The target is a bacterial putative pre-16S rRNA nuclease.

Target sequence: MEEKRILAIDYGSKRIGIAITDPLNMFAYPLTTLSNDSRFFENLKKIIDDYHVIKIIVGTPLKESGESSITSLAVEKFVEELKKKINLPIELIDERYSSEIAKQRIIESVKSKKRRRDKSLIDKNAAAVILEDYMKSL

Starting nanobody, numbered sequentially along the chain: DVQLVESGGGLVQPGGSLRLSCVASGFTFSLVAMGWVRQAPGKGLEWVSEIDTEGEANYADSVKGRFAISRDNAKNTLYLQMNRLKPEDTAVYYCARGEMLYGALGYAGQGTQVTVSS

The two are predicted to dock like this:
């Protein structure tokens, strides 16, 4: 039986967090953070191929006030583009608190204050929270 | 197919140094985190270190300050510089992709033996 992975995305305007399941689909691993630029979909396709991804989960977070009131519209546009470029099932998960949970995990596991505030580390851990939440709902 | 080939182990005296290498193929090395685990004689696997795609490293408390993980994406190679080695560091060392460091039952390579002895 082939190992088939589930991938989760934490969308952001500058950076996109990526998490993936282990080969047995038992836990979520914060895999990487990709730049939200013209190379994003090329890099995502490499990950999909390398890990034999069969499904994508996208979090629909509410951003903190003061950054952008249009964050949900940006996620909708991203999902529309994702559907055009990636021929896989895509499911949305309403996960408003994934970043705060990721921050707490980093505080508990990372001693460096600089690393605790690393947005790349936060973003991929938020993607893992989204994936864990999806896995619990099965 | 994923292949990971560890090398650089050997016999050293306490206080000595070794540099381990892991040459990777069969996946896009630059897009994934990599790390090291070890297995001491008669013991289970112990997470040692991990380096993400941006070069940010994390270490087990038992090796912090003595070991340095690094990567060369152009050579598809992961490194572990081990300094001030102690007898407790004696183990077979394995490299793995980041998601395989937690809860995975198997590793692709055969590992490399490090023995620290007087």
């Amino acid at each position: 039986m082939e190992e088939k992975r589930i991938l989760a995305i934490d969308y952001g305007s500058k950076r996109i967090g990526i998490a993936i399941t282990d080969p047995l689909n038992m836990f979520a691993y914060p895999l990487t953070t990709l730049s939200n630029d013209s190379r994003f979909f090329e890099n995502l396709k490499k990950i999909i191929d390398d890990y034999h991804v069969i499904k994508i989960i996208v979090g629909t977070p509410l951003k903190e006030s003061g950054e952008s009131s249009i964050t949900s519209l940006a996620v909708e546009k991203f999902v529309e583009e994702l559907k055009k470029k990636i021929n896989l099932p895509i499911e949305l998960i309403d996960e408003r608190y994934s970043s705060e949970i990721a921050k707490q995990r980093i505080i508990e596991s990372v001693k460096s204050k600089k690393r605790r505030r690393d947005k790349s580390l936060i973003d991929k851990n938020a993607a893992a929270v989204i994936l864990e939440d999806y896995m619990k709902s099965l | 197919d994923v292949q990971l080939v560890e090398s650089g182990g050997g016999l050293v005296q306490p206080g000595g140094s070794l540099r381990l290498s892991c040459v990777a193929s069969g996946f896009t090395f630059s897009l994934v985190a990599m790390g090291w685990v070890r297995q001491a004689p008669g013991k289970g696997l112990e997470w040692v270190s991990e380096i993400d795609t941006e070069g940010e490293a994390n270490y087990a408390d038992s090796v912090k300050g003595r070991f340095a993980i690094s990567r060369d994406n152009a050579k598809n190679t992961l490194y572990l510089q081990m300094n001030r080695l102690k007898p407790e560091d004696t183990a077979v060392y394995y490299c793995a992709r980041g998601e395989m460091l937690y809860g995975a039952l198997g590793y692709a390579g055969q590992g490399t033996q490090v023995t620290v002895s007087s």

All structures, and whether each mutation helps or hurts binding, are computed predictions that have not been checked by measurement.

The first variant, Gly98Ile, is predicted to destabilize the complex relative to its parent, the starting nanobody. It puts a branched side chain at the beginning of CDR3, the third binding loop, where glycine has none. Crowding or lost flexibility could be responsible, but neither design has a reliable placement on the target, so contacts cannot settle the question.

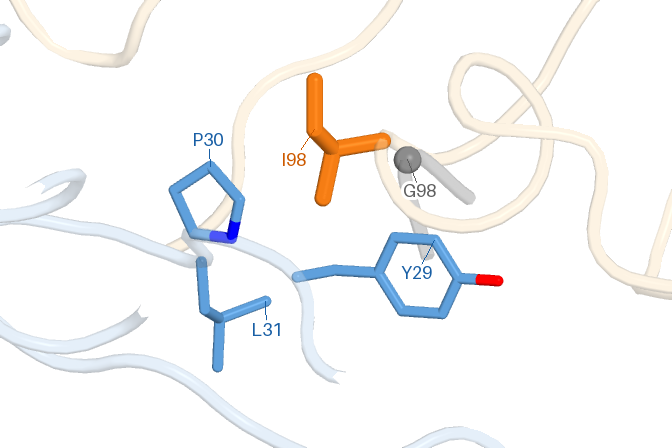
Gly98Ile near target Tyr29, Pro30 and Leu31, with the old side chain in gray, the new one in orange and target residues in blue. The close-ups each come from a single predicted structure, whose polar contacts are dashed; the text goes by what most predictions agree on, which may be fewer bonds.

Glu54Asp, in CDR2, leaves the predicted stability about the same. The side chain keeps its negative charge and loses one carbon. How the nanobody docks remains uncertain, and the parent keeps its glutamate.

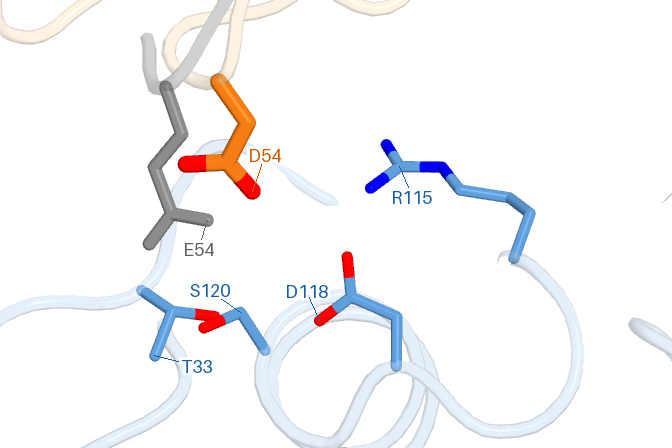
Glu54Asp with target Thr33, Arg115, Asp118 and Ser120.

In CDR1, Thr28Val is predicted to destabilize the complex. Valine has nearly the shape of threonine, with a methyl in place of the hydroxyl. That hints at a role for the hydroxyl, although neither model is dependable enough to identify a partner for it.

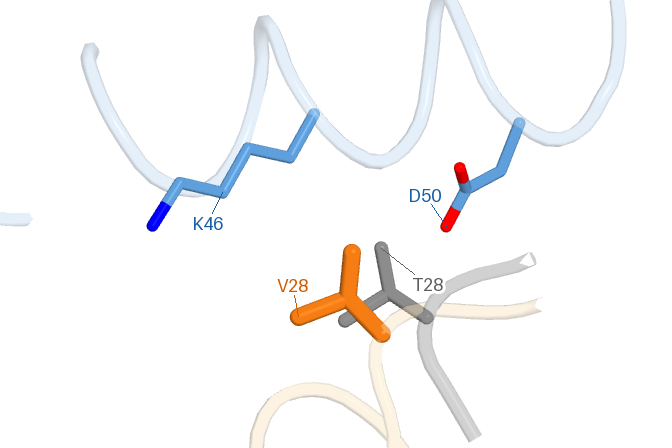
Thr28Val beside target Lys46 and Asp50.

Thr28Lys is also expected to make the complex less stable. A long, positively charged side chain is apparently no substitute for the short, polar one. The binding geometry is still unresolved, and Thr28 stays.

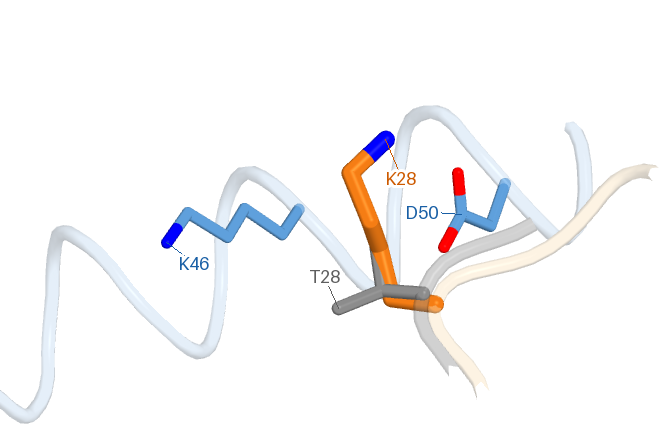
Thr28Lys beside target Lys46 and Asp50.

Back in CDR3, the prediction for Glu99Tyr is a destabilized complex. The mutation removes a negative charge and adds a broad aromatic ring. Without a trustworthy structure before or after, the two effects cannot be told apart.

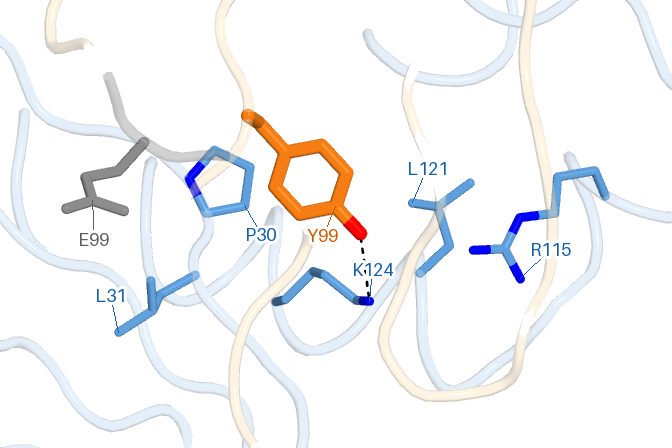
Glu99Tyr with target Pro30, Leu31, Arg115, Leu121 and Lys124, the parent overlaid on the variant's pose.

Glu99Thr likewise lowers the predicted stability. Threonine is small, so excess bulk cannot explain both substitutions at this position. What they share is the loss of the carboxylate, though again there are no firm contacts to consult.

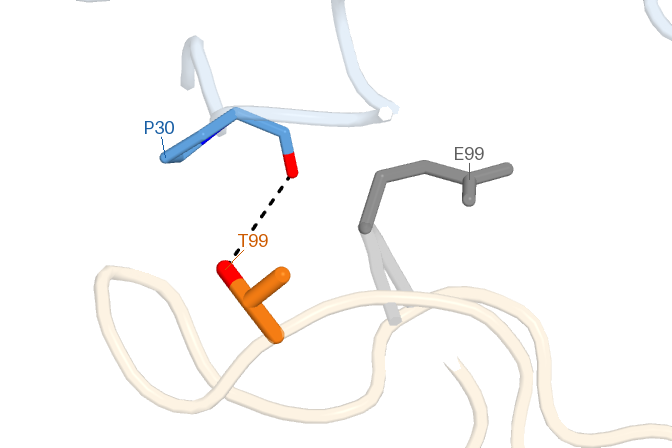
Glu99Thr with target Pro30, the parent overlaid on the variant's pose.

Reversing the charge with Glu99Arg is predicted to destabilize the complex too. Its docking is also uncertain, but aromatic, small polar and positive replacements all fall behind glutamate, which suggests that the acid is useful. The starting design remains the parent.

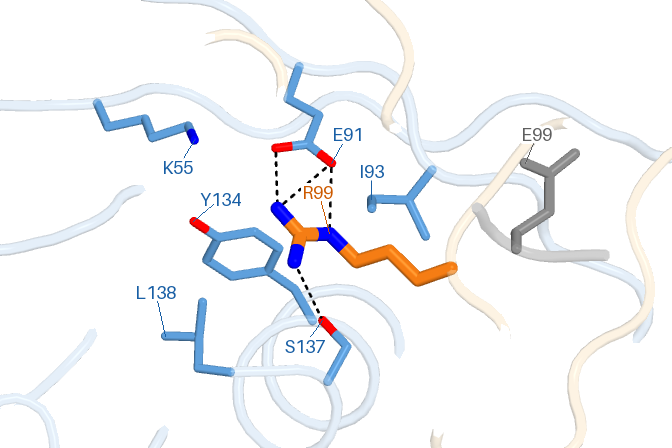
Glu99Arg with target Lys55, Glu91, Ile93 and Tyr134, the parent overlaid on the variant's pose.

Ala33Asp, at the end of CDR1, is predicted to stabilize the complex. The nanobody now takes up a well-defined position, in which its Asp33 forms a salt bridge with Lys124 on a target helix. Alanine's methyl group cannot pair with a charge, so the new carboxylate plausibly supplies an anchor that favors one orientation. This variant becomes the parent.

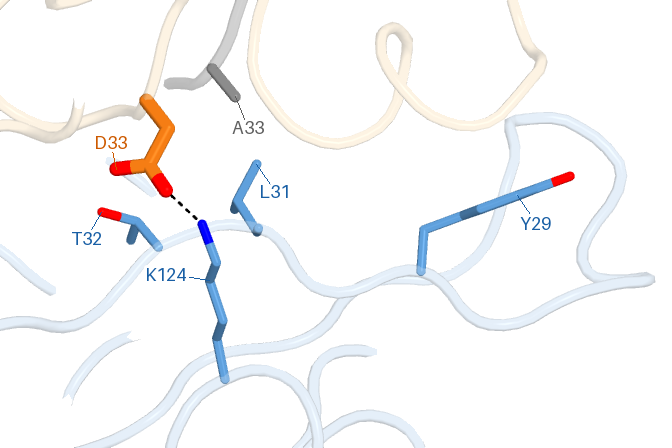
Ala33Asp among target Tyr29, Leu31, Thr32 and Lys124.

With Asp52Asn in CDR2, the complex is predicted to become more stable. The parent's Asp52 sits close to Asp118 in a target loop, bringing two negative charges together. Asparagine has almost the same size but is neutral, and it makes a hydrogen bond to target Ser120.

Contacts appear elsewhere as well: binder Asp33 hydrogen-bonds to target Thr32, binder Glu99 rests against target Tyr51, and binder Tyr102 hydrogen-bonds to target Lys124. Relieving one repulsion may let the whole binding surface settle more closely. Asn52 is carried forward alongside Asp33.

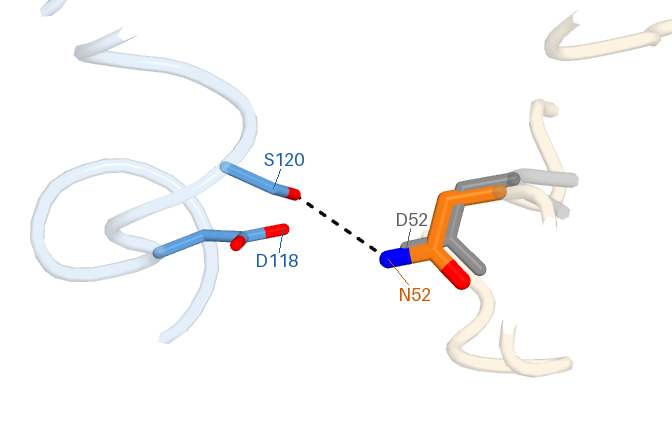
Asp52Asn beside target Asp118 and Ser120.

Leu105Ile makes no appreciable difference to predicted stability. Leu105, late in CDR3, only grazes target Tyr29, and isoleucine has no consistent contact with the target. There seems to be little to gain or lose by moving the branch of so peripheral a side chain, and leucine is retained.

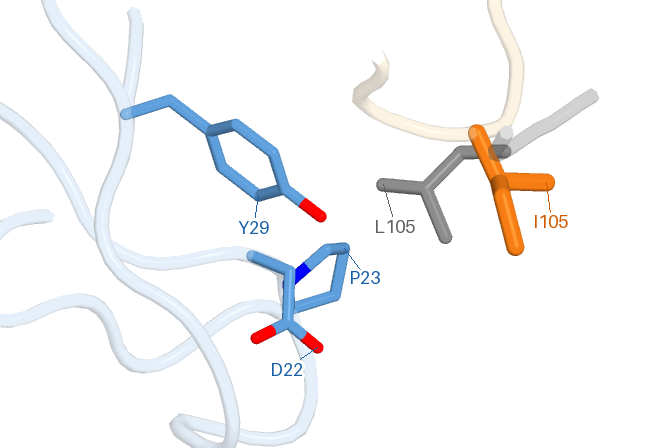
Leu105Ile near target Asp22, Pro23 and Tyr29.

Thr28Arg is predicted to destabilize the complex severely. In the current parent, Thr28 hydrogen-bonds to Asp50 on a target helix through both its backbone and its hydroxyl. Arginine might look like a natural partner for that acid, yet the variant has no reliable binding mode. Together with the earlier valine and lysine results, this suggests that the site needs a short hydrogen-bonding side chain that works while the backbone lies close to the target.

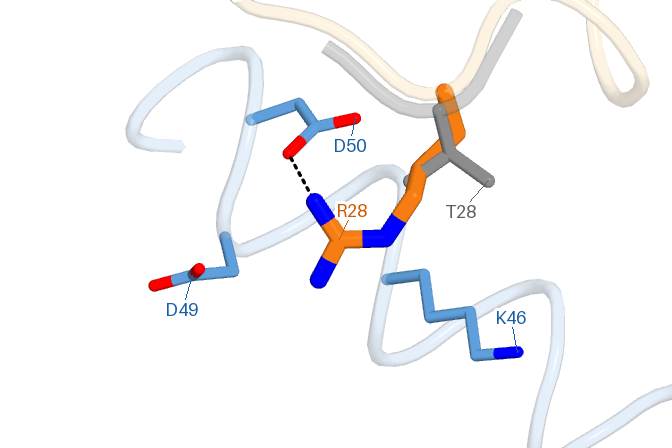
Thr28Arg with target Lys46, Asp49 and Asp50.

Gly98Leu brings a large predicted loss of stability. The parent's glycine lightly brushes target Pro30 and Leu31, and with leucine the nanobody can no longer be placed with confidence. A light contact does not necessarily mean that there is a cavity to fill. The loop may have no room for a side chain here, or may need a backbone shape that glycine adopts most easily.

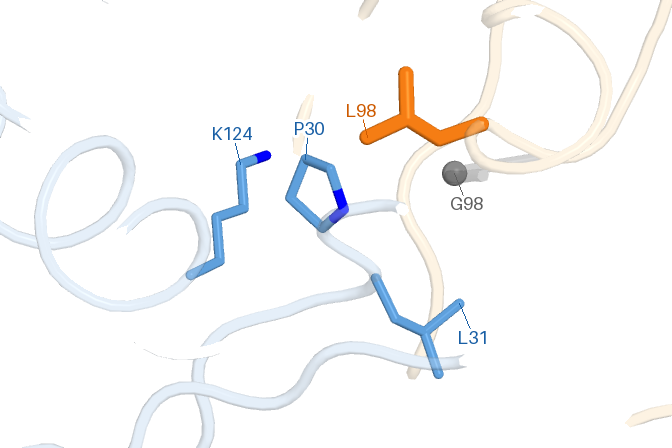
Gly98Leu near target Pro30, Leu31 and Lys124.

In the middle of CDR3, Tyr102Ile is expected to destabilize the complex strongly. The tyrosine lies against target Pro30 and Lys124 and also hydrogen-bonds to that lysine. Isoleucine gives up these contacts and leans on target Tyr29 instead. Binder Asp33 also loses its hydrogen bond to target Thr32, and binder Glu99 its packing against target Ile20, so the tyrosine probably helps seat other parts of the interface.

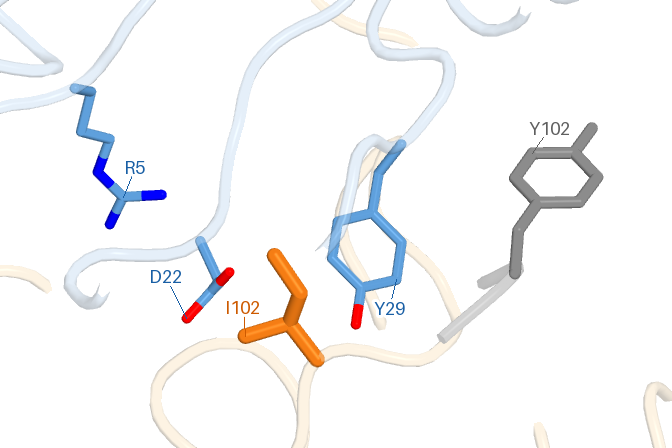
Tyr102Ile with target Arg5, Asp22 and Tyr29, the parent overlaid on the variant's pose.

Tyr102His is predicted to destabilize the complex as well, though less than isoleucine does. Histidine's ring keeps the contact with target Pro30, but both the packing and the hydrogen bond with target Lys124 are gone. Binder Glu99 again loses contact with target Ile20. A smaller aromatic ring appears to do only part of tyrosine's job.

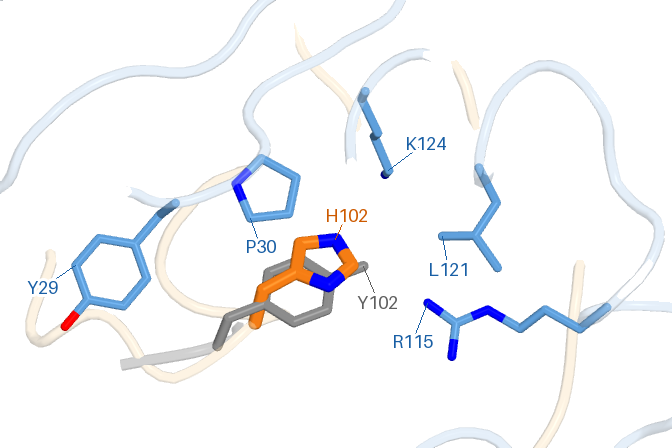
Tyr102His among target Tyr29, Pro30, Arg115, Leu121 and Lys124.

For Tyr102Val, predicted stability drops sharply. No dependable docking remains, so there are no new contacts to compare. Valine has neither a flat ring to lay against target Pro30 nor a polar tip to reach target Lys124. Both branched aliphatic replacements fare worse than histidine, and the parent keeps Tyr102.

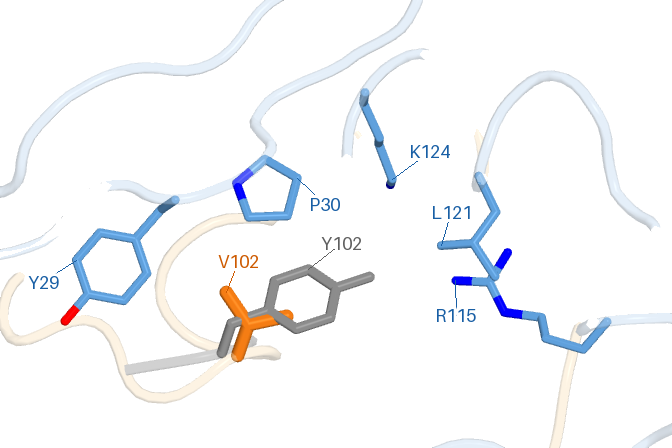
Tyr102Val among target Tyr29, Pro30, Arg115, Leu121 and Lys124.

Gly98Tyr is predicted to destabilize the complex greatly. As with leucine, a glancing contact with target Pro30 and Leu31 gives way to an uncertain binding mode. Isoleucine, leucine and tyrosine all do worse than glycine, consistent with tight space or a constrained loop shape. All are bulky, however, so they say little about how a small side chain would fare.

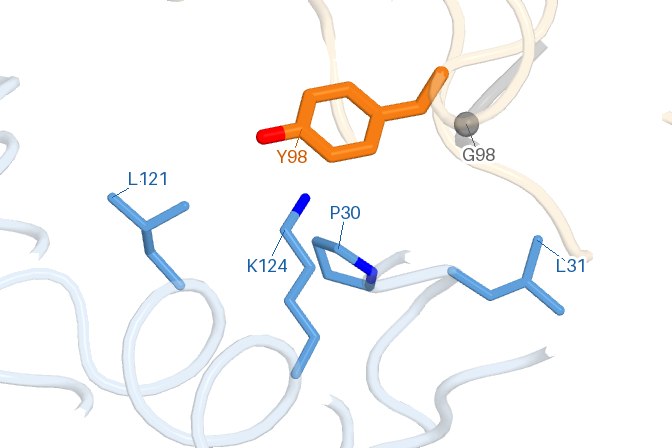
Gly98Tyr near target Pro30, Leu31, Leu121 and Lys124.

Val32Ile, in CDR1, is predicted to stabilize the complex substantially. Valine already sits against Leu31 on a target strand. Isoleucine, one carbon larger, keeps that contact and also reaches Ile47 on a target helix. Next door, the nanobody's own Leu31 gains a contact with target Leu34. The likely explanation is a snugger fit to the hydrophobic surface between strand and helix, achieved while keeping valine's branching near the backbone. The mutation is kept.

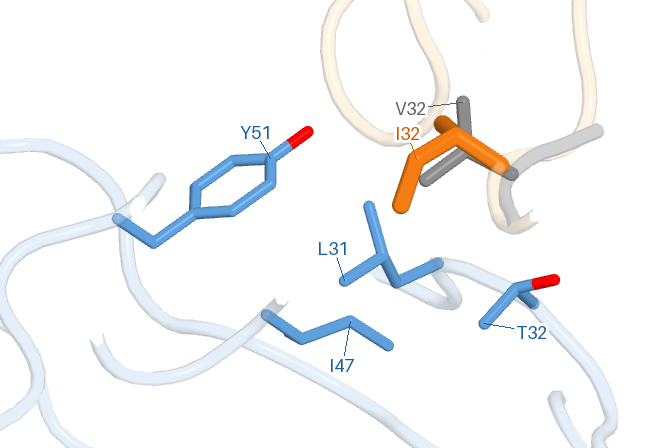
Val32Ile among target Leu31, Thr32, Ile47 and Tyr51.

The best design of the series combines Val32Ile, Ala33Asp and Asp52Asn. Its interface is modelled with confidence, and its complex is predicted to be far more stable than that of the starting nanobody.

Final sequence: DVQLVESGGGLVQPGGSLRLSCVASGFTFSLIDMGWVRQAPGKGLEWVSEINTEGEANYADSVKGRFAISRDNAKNTLYLQMNRLKPEDTAVYYCARGEMLYGALGYAGQGTQVTVSS

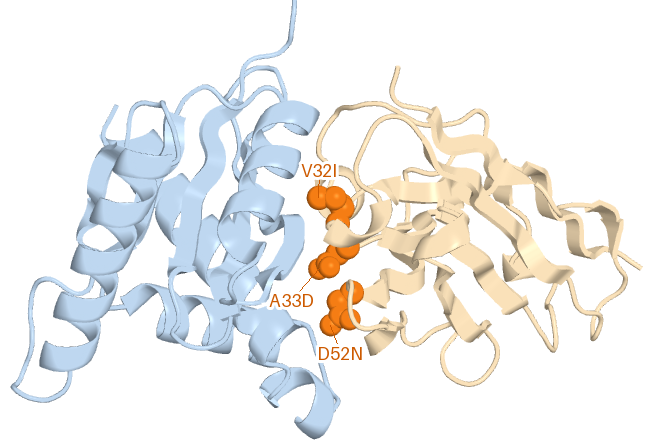
The whole final complex, with the target in pale blue, the nanobody in pale orange and the side chains changed by Val32Ile, Ala33Asp and Asp52Asn as orange spheres.

Against this target, the predictions favor a CDR1 that combines close hydrophobic packing with short polar anchors. Binder Ile32 covers target Leu31 and Ile47, and is preferred to the smaller valine. Binder Leu31 lies against target Leu34, Asn43, Lys46 and Ile47, while its backbone hydrogen-bonds to target Thr32. At one end of the loop, Phe27 and Thr28 meet target Asp50, with threonine favored over valine or a long basic residue. At the other, an aspartate at position 33 engages target Thr32 and Lys124.

Charge has to suit its immediate surroundings. Target Lys124 pairs with two binder acids, Asp33 and Glu50, but near target Asp118 a neutral amide is favored at binder position 52. The hydrogen bond from Asn52 to target Ser120 is not among the final model's contacts, so removing the charge may be what matters most. Like charges still meet where binder Glu56 approaches target Asp118 and binder Arg97 approaches target Arg5. No variant tests either, and Arg97 also packs against and hydrogen-bonds to target Tyr51.

In CDR3, the predictions favor glycine at 98, glutamate at 99 and tyrosine at 102. In the final model, Glu99 forms a salt bridge with target Arg5, hydrogen-bonds to target Tyr51 and nestles among target Ile20, Tyr29 and Leu31, which may explain why its replacements fall short. Tyr102 supplies the ring and hydroxyl to span target Pro30 and Lys124. Conservative swaps at binder positions 54 and 105 make little predicted difference. The changes to avoid, by these predictions, are adding bulk at 98, removing the acid at 99, shrinking or removing the ring at 102, giving up the hydroxyl at 28 and placing a negative charge at 52.